A tryptophan on a β-strand, with leucines beside it and polar side chains farther across the sheet, is the landmark of this site on a SnoaL-like domain protein from Alphaproteobacteria. The binder was a helical minibinder of 65 residues. Every structure and binding outcome here came from prediction, and nothing was measured.

Target sequence: MTASNLATVTDTQPVIEQLLRLFEAGDPALMGLIAADIDFRIDHYRDSAGVDISWQQATDIEGFGVILSRLGPEVFPQGTKIVGLNSQDLGDGWYNTRFHQRYHYAVRDRMVESVTFILSHQADGKIDYFRETVTTVNDI

Starting binder: REAMIRRIAASFNFFQALLRRYLRRLLRRAARSGNDNALEIVEQLAYSAKHDPGIRRIFERLARR

Backbone model:
């Protein structure tokens, strides 16, 4: 089974959206969508959140895995629910995705909705570039 | 709605002509979709390219294709 078979037979959905759905499900299969040399970072828009996210960058799948293991307890202790996903195909495997979530946010200890934007690149069915910018985090 | 599209397009003036044309193409596609989330995606993409030189270089490469 190759990435081309997945695109041809069952699902032409961008890999980034598949990844985010597995993340929502808490499914470790998401690791199969990550390139060994992934260039990964999460930032806050205009640095306005006041939250230390310096640990949320990695240059390989091992580092990504460490980040993932911290996201649960430190950000999403009760997981997350996707409210909306919208992707724009930029060409050559590049996508920009609007990622709208609802979750209990550990940092504020309350329910929030967030909108983030993810620039991603995919090749051979795997994400090898990921930049998420958190733009809003609103209490609900 | 048309005011939002014009505002987003005006933000492209920061970029060189090749990248501006590419971003306008993305904006037109988003506008045709009828989905305001698609417009927001283009707006944030332009913001990221303006403030992150690494991201801007990615889009400059895409624009040349």
């Amino acid at each position: 089974m190759t990435a081309s078979n997945l695109a041809t037979v069952t699902d032409t959905q961008p890999v980034i959206e598949q990844l985010l759905r597995l993340f929502e499900a808490g499914d470790p299969a998401l690791m199969g969508l990550i390139a060994a040399d992934i260039d990964f970072r999460i930032d806050h828009y205009r640095d306005s959140a006041g939250v230390d996210i310096s640990w949320q960058q990695a240059t390989d799948i091992e580092g990504f895995g460490v980040i993932l293991s911290r996201l649960g307890p430190e950000v999403f202790p009760q997981g997350t629910k996707i409210v909306g996903l919208n992707s724009q195909d930029l060409g050559d495997g590049w996508y920009n995705t609007r990622f709208h979530q609802r979750y209990h946010y550990a940092v504020r200890d309350r329910m929030v909705e967030s909108v983030t934007f993810i620039l991603s690149h995919q090749a051979d069915g795997k994400i090898d570039y990921f930049r998420e910018t958190v733009t809003t985090v609103n209490d609900i | 709605r048309e005011a939002m599209i014009r505002r987003i397009a005006a933000s492209f003036n920061f970029f060189q002509a090749l990248l501006r044309r590419y971003l306008r193409r993305l904006l037109r596609r988003a506008a045709r979709s009828g989905n305001d989330n698609a417009l927001e995606i283009v707006e944030q993409l332009a913001y990221s390219a303006k403030h992150d030189p690494g991201i801007r270089r990615i889009f400059e490469r895409l624009a040349r294709r």

In the starting model, the binder's helix 2 ran along target residues Q88 to L90. Helix 3 crossed the target's N86, N96, R98 and F117, while helix 4 covered its L90, W94, L119 and Y129.

In trial 1 the binder was modified through R29->N, and its predicted affinity held steady. The helix 2 arginine had hydrogen-bonded to the backbone of target D89, whereas asparagine found no lasting partner. Binder L26 also let go of target Q88 and L90, so these contacts seemed dispensable. R29 stayed, since a tie did not replace the best design so far.

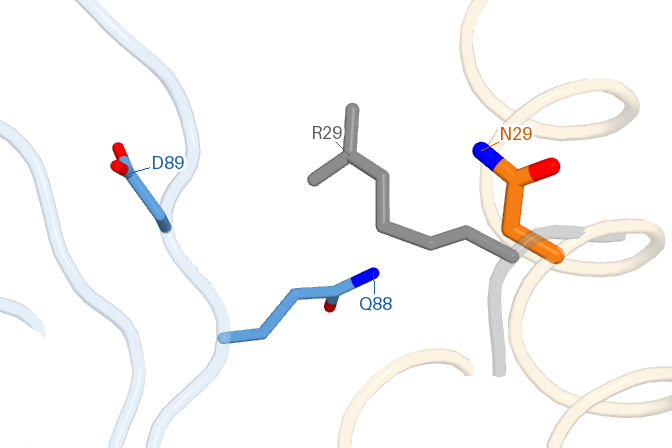
R29->N near target Q88 and D89, with the old side chain in gray, the new one in orange and target residues in blue. Here and below, any dashes link polar atoms that lie close in one sampled model; the description keeps to bonds found in a majority of the models.

With F59->K in trial 2, the binder was predicted to rank far below the best design so far. The helix 4 phenylalanine had rested on target L90 and L119, and the lysine variant could not be placed reliably. Burying a charge between leucines was probably too costly.

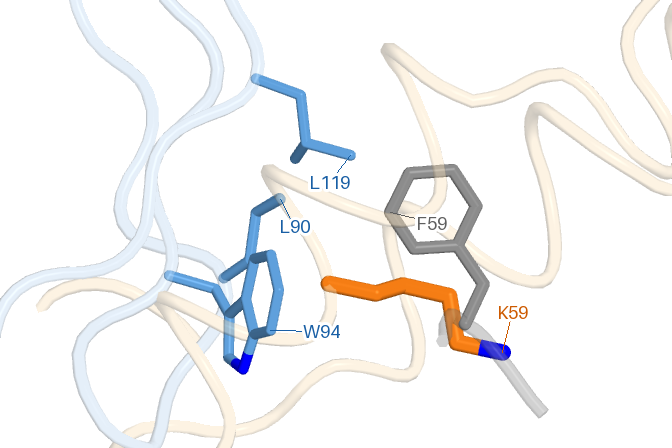
F59->K laid onto the earlier design's pose, beside target L90, W94 and L119.

Relative to the best design so far, E40->K in trial 3 seemed to disfavor complex formation in the model. The helix 3 glutamate had formed a salt bridge with target R98. Lysine still lay against target F117 but brought a positive charge close to that arginine, presumably turning attraction into repulsion.

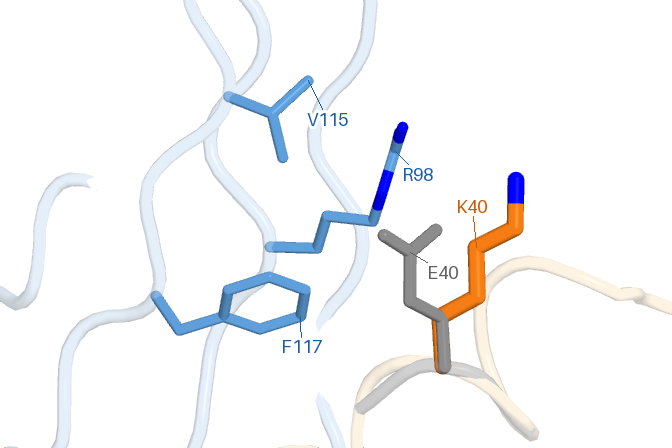
E40->K with target R98, V115 and F117.

In the presence of A30->N/R65->N, trial 4, predicted binding appeared diminished. Binder N30 hydrogen-bonded to target Q88, which alanine had only grazed, while binder L26 lost its hold on that glutamine. At the binder's C terminus, the salt bridge and packing with target D92 gave way to a hydrogen bond. Losing the charge pair was a plausible cause, but neither substitution was tested alone.

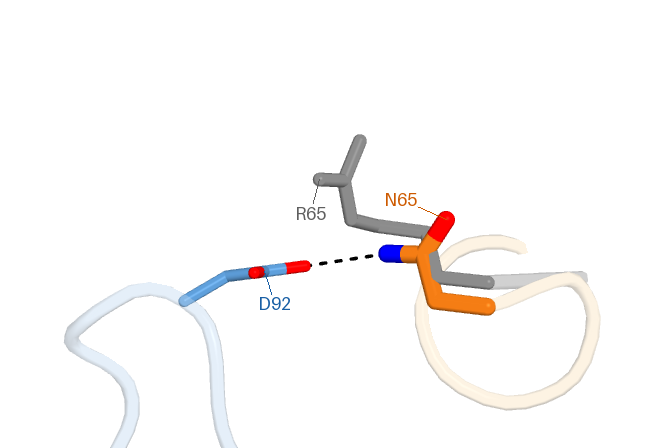
R65->N beside target D92.

Trial 5 modified the binder through A30->G, and its computed affinity stayed about level. Only a glancing contact with target Q88 disappeared, suggesting that this helix 2 methyl group contributed little.

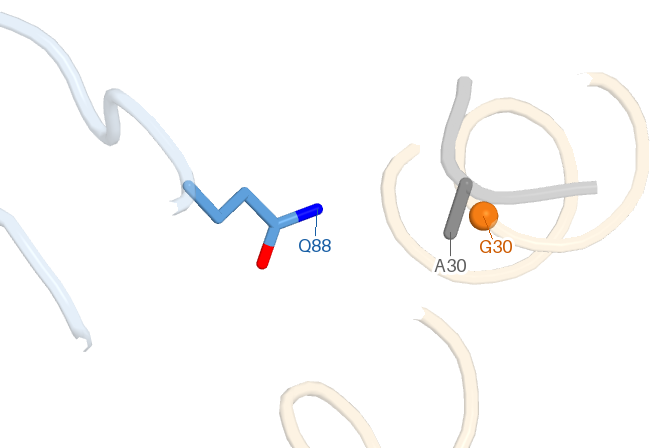
A30->G next to target Q88.

With L62->F in trial 6, the binder was expected to rank below the best design so far. The helix 4 leucine had sat against target D92 and W94, but phenylalanine settled on L90 and G91 instead. Binder Y22 lost its hydrogen bond to the target's L90 backbone, and binder L26 came away from Q88. The ring apparently fitted poorly beside the tryptophan and disturbed helix 2.

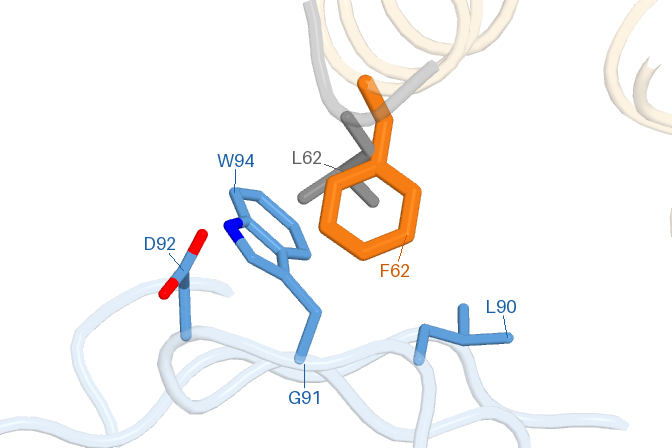
L62->F among target L90, G91, D92 and W94.

In trial 7, E40->D/I41->P was predicted to strongly disfavor complex formation, and no trustworthy pose emerged. Binder I41 had contacted target N86, N96, R98 and F117, with its backbone hydrogen-bonded to N96. Proline could have distorted helix 3, and the shorter aspartate might have reached target R98 less well, but their effects could not be separated.

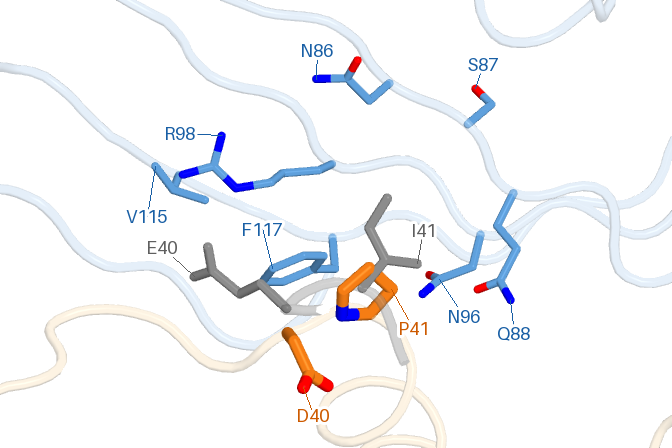
E40->D/I41->P with target N86, Q88, N96, R98 and F117.

In the presence of I58->F, trial 8, modelled binding appeared greatly diminished. The helix 4 isoleucine had nestled against target W94 and Y129, and the variant had no dependable bound arrangement. The space beside those aromatic residues probably suited a compact branched side chain better than another ring.

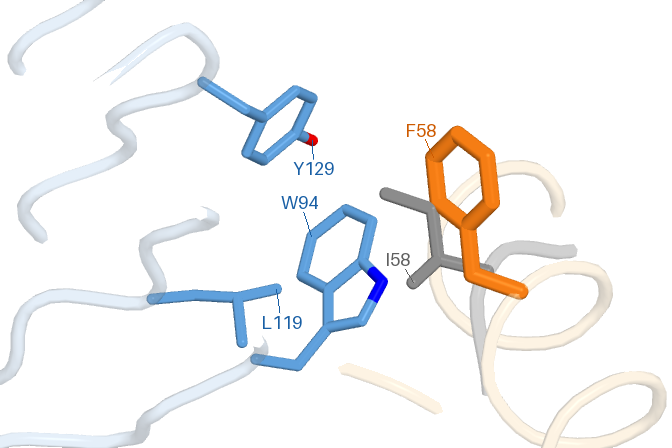
I58->F near target W94, L119 and Y129.

Trial 9 changed the binder through A38->D, and its predicted affinity rose sharply. The helix 3 alanine had made no persistent contact, and aspartate only brushed target N86 and Q88. Binder R29 gained a hydrogen bond to Q88 as binder L26 lost its contacts there. The carboxylate may have helped organize this polar patch, though the contacts did not explain so large a gain. This became the best design so far, and D38 was carried forward.

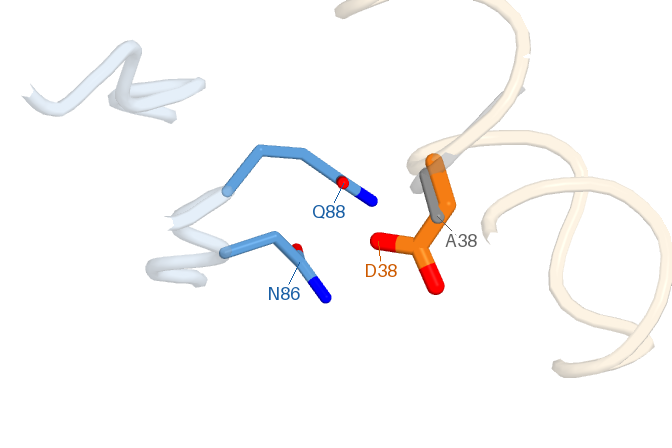
A38->D beside target N86 and Q88.

With N35->H in trial 10, the binder's computed rank fell below that of the best design so far. The loop asparagine had lightly touched target N86. Histidine kept no regular contact, and the hydrogen bond from binder R29 to target Q88 vanished, so the effect may have been indirect.

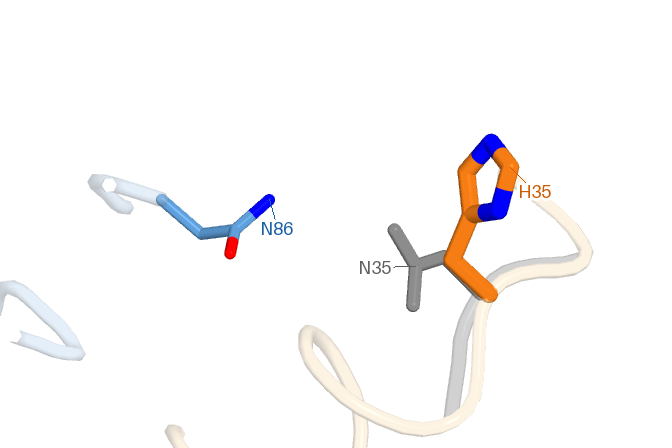
N35->H near target N86.

Relative to the best design so far, Y22->S/L62->A in trial 11 seemed to heavily disfavor the modelled complex. Binder Y22 had hydrogen-bonded to the backbone of target L90, and binder L62 had covered D92 and W94. With both shortened, no convincing pose was found. Lost reach, lost nonpolar surface or both could have been responsible.

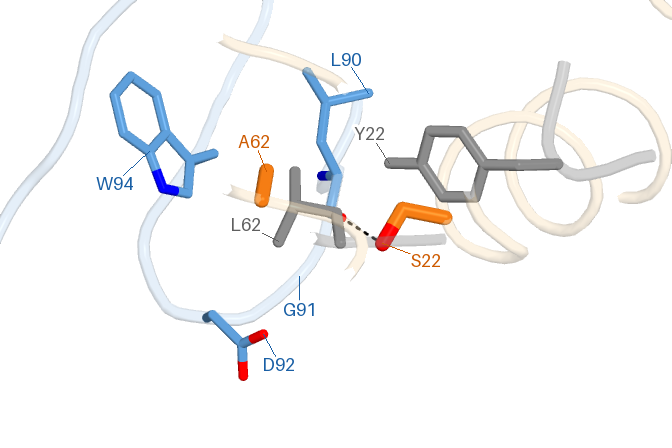
Y22->S/L62->A with target L90, G91, D92 and W94.

In the presence of Q16->D, trial 12, predicted binding appeared unaffected. Neither side chain at this binder loop position engaged the target consistently, which probably explained why the added charge made little difference.

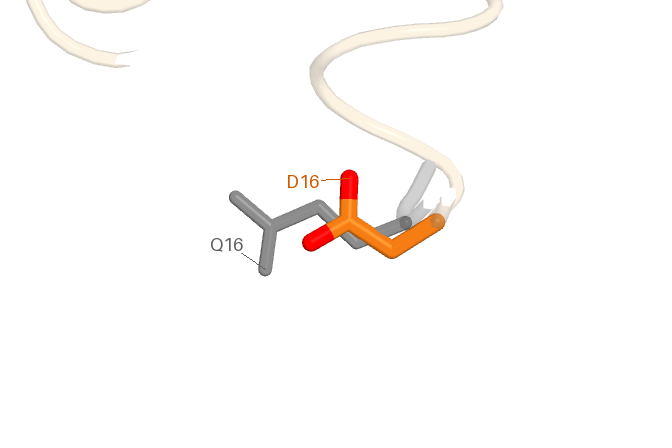
Q16->D, with no target residue close enough to draw.

In trial 13 the binder was modified through Q44->N/G54->E, and its expected affinity rose. Binder N44 kept the glutamine's contact with target F117 and added a hydrogen bond to N96. On helix 4, where glycine had had no partner, E54 formed a salt bridge with target R131 and a hydrogen bond to Y129, despite lying near the target's negative D39. Elsewhere, binder E40 gained packing against target R98, and binder L26 left L90. The new polar pairings plausibly outweighed the repulsion, though neither substitution could take sole credit. Both were carried forward.

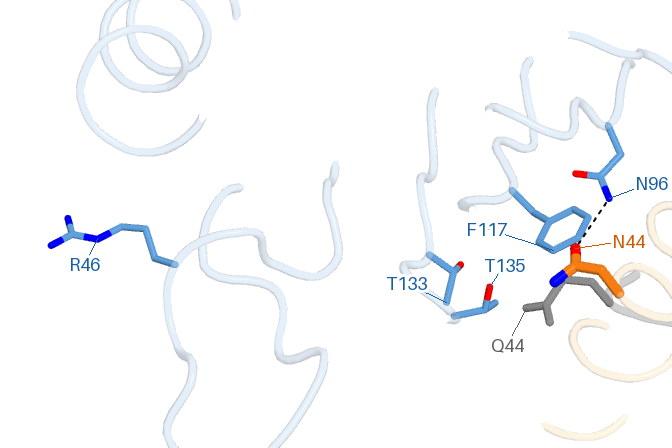
Q44->N among target R46, N96, F117, T133 and T135.

With I58->F on this new background, trial 14, the binder was predicted to rank far below the best design so far. Phenylalanine still touched target W94 but no longer Y129, and binder E54 lost its hydrogen bond to that tyrosine. Binder D38 lost a hydrogen bond to target Q88 and binder L45 its packing against N96, although L26 returned to target L90. Together with trial 8, this suggested that the ring was a poor fit.

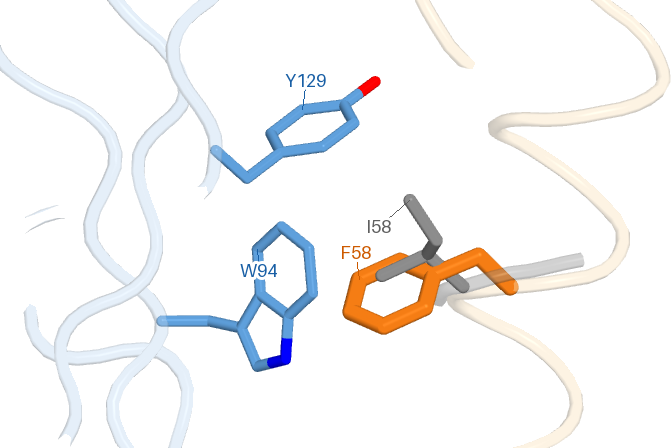
I58->F beside target W94 and Y129.

In trial 15, I41->Y/L62->F seemed to strongly disfavor complex formation in the prediction, and the binder shifted on the sheet. Binder I41 had spanned target N86, S87, Q88, N96, R98 and F117, whereas tyrosine lay over R98 and V115 to F117. Binder F62 traded target D92 and W94 for Q88 while keeping L90. The hydrogen bonds from binder Y22 and R29 broke, and new contacts, such as binder N37 with target N138, evidently did not compensate. Added bulk was the likely problem. L62->F had already fared worse alone, but the tyrosine's share remained unknown.

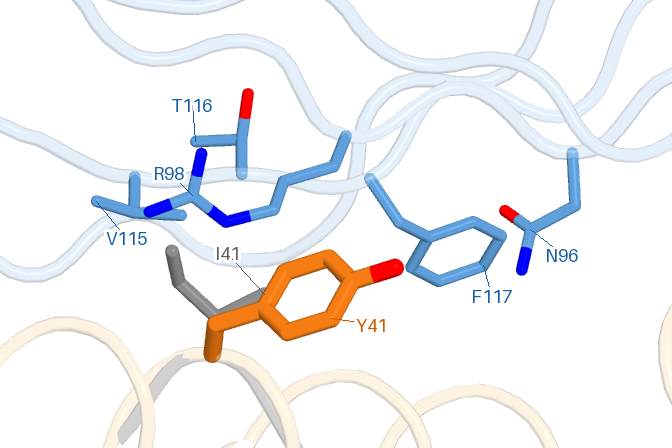
I41->Y with target N96, R98, V115, T116 and F117, the old binder laid onto the new pose.

In the presence of L45->G, trial 16, computed binding appeared enhanced. The helix 3 leucine had leaned on target L90 and N96, while glycine scarcely reached N96. Binder L26 regained its packing against target Q88 and L90 and its backbone hydrogen bond to Q88. Meanwhile, binder R29 and D38 lost their hydrogen bonds to Q88, and binder N37 lost its bond to N86. Glycine usually costs helix stability, but removing the leucine may have let helix 2 settle differently. G45 was carried forward.

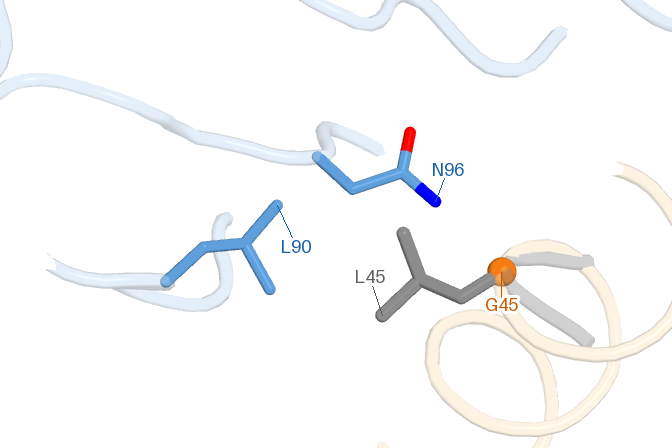
L45->G near target L90 and N96.

Trial 17 altered the binder through L26->H, and its modelled affinity held steady. Histidine lay against target Q88 and hydrogen-bonded to it, but gave up the leucine's contact with L90. Binder R29 also lost its bond to the target's D89 backbone. This edge of the interface seemed to accept either chemistry, and L26 stayed.

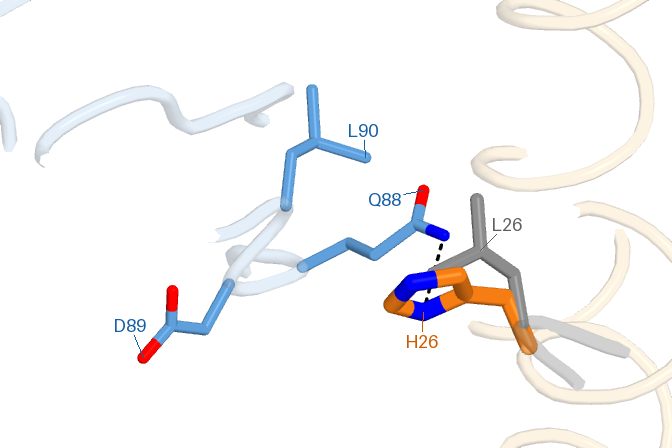
L26->H alongside target Q88, D89 and L90.

With A30->G in trial 18, the binder was predicted to rank alongside the best design so far. The faint contact with target Q88 again disappeared. Binder N37 recovered its hydrogen bond to target N86, while binder I41 lost its backbone bond to N96 and R65 its packing against target D92. These shifts apparently balanced out, and A30 remained.

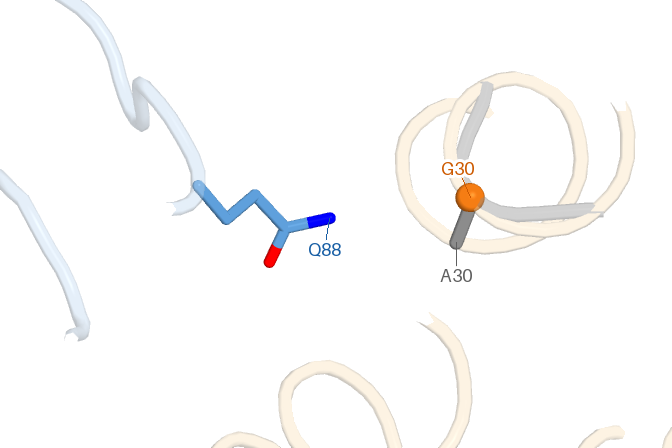
A30->G beside target Q88.

Relative to the best design so far, G45->H in trial 19 seemed to leave predicted complex formation unaffected. Where glycine had hardly met target N96, histidine hydrogen-bonded to Q88 and N96 and rested against L90 and N96. In exchange, binder I41 lost its packing with target Q88 and its backbone bond to N96. Since histidine matched glycine, size alone could not explain the leucine's poorer showing. A side chain here may need to satisfy the neighboring amides. G45 was retained.

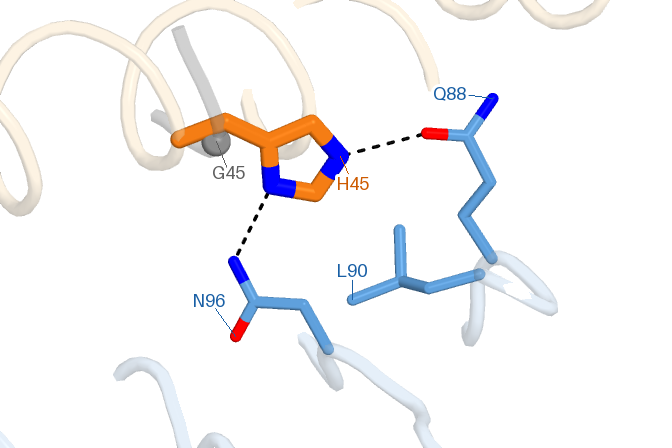
G45->H with target Q88, L90 and N96.

The best design overall came from trial 16 and carried A38->D/Q44->N/L45->G/G54->E. It ranked far above the start in predicted binding, and its interface was modelled with confidence.

Final binder: REAMIRRIAASFNFFQALLRRYLRRLLRRAARSGNDNDLEIVENGAYSAKHDPEIRRIFERLARR

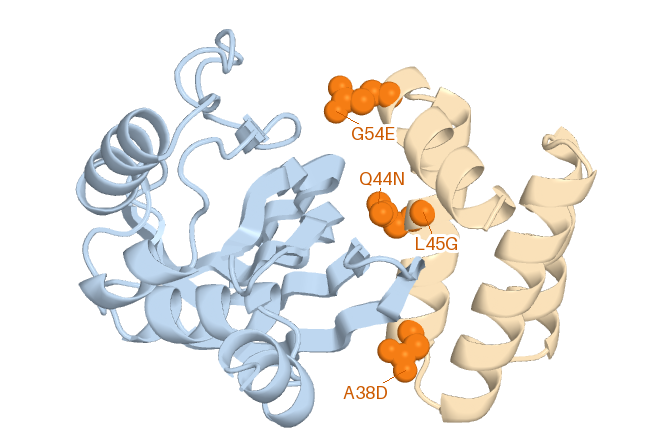
The whole final complex, with the target in pale blue, the binder in pale orange and side chains that differ from the start as orange spheres.

For this target, the predictions favored a closely fitted nonpolar face on helix 4, with binder I55, I58, F59 and L62 covering the target's L90, W94, L119 and Y129. Positions 58 and 62 did better as branched aliphatic residues, and 59 as an aromatic one. On helix 3, binder I41 sat at the center of the contacts with the sheet.

Around that core, the predictions favored complementary polar groups: binder E40 opposite target R98, and binder D38 near target N86 and Q88. Binder N44 at target N96 and binder E54 at target Y129 and R131 were supported as a pair, while the case for binder R65 at target D92 rested on a double substitution. Binder position 45 did better with glycine or histidine than with leucine, and positions 16, 26, 29 and 30 tolerated the single substitutions tried.

In the binder, the models argued against lysine at 40 or 59, phenylalanine at 58 or 62, and histidine at 35. They also disfavored shortening Y22 and L62 together, as well as the combinations that put proline or tyrosine at 41.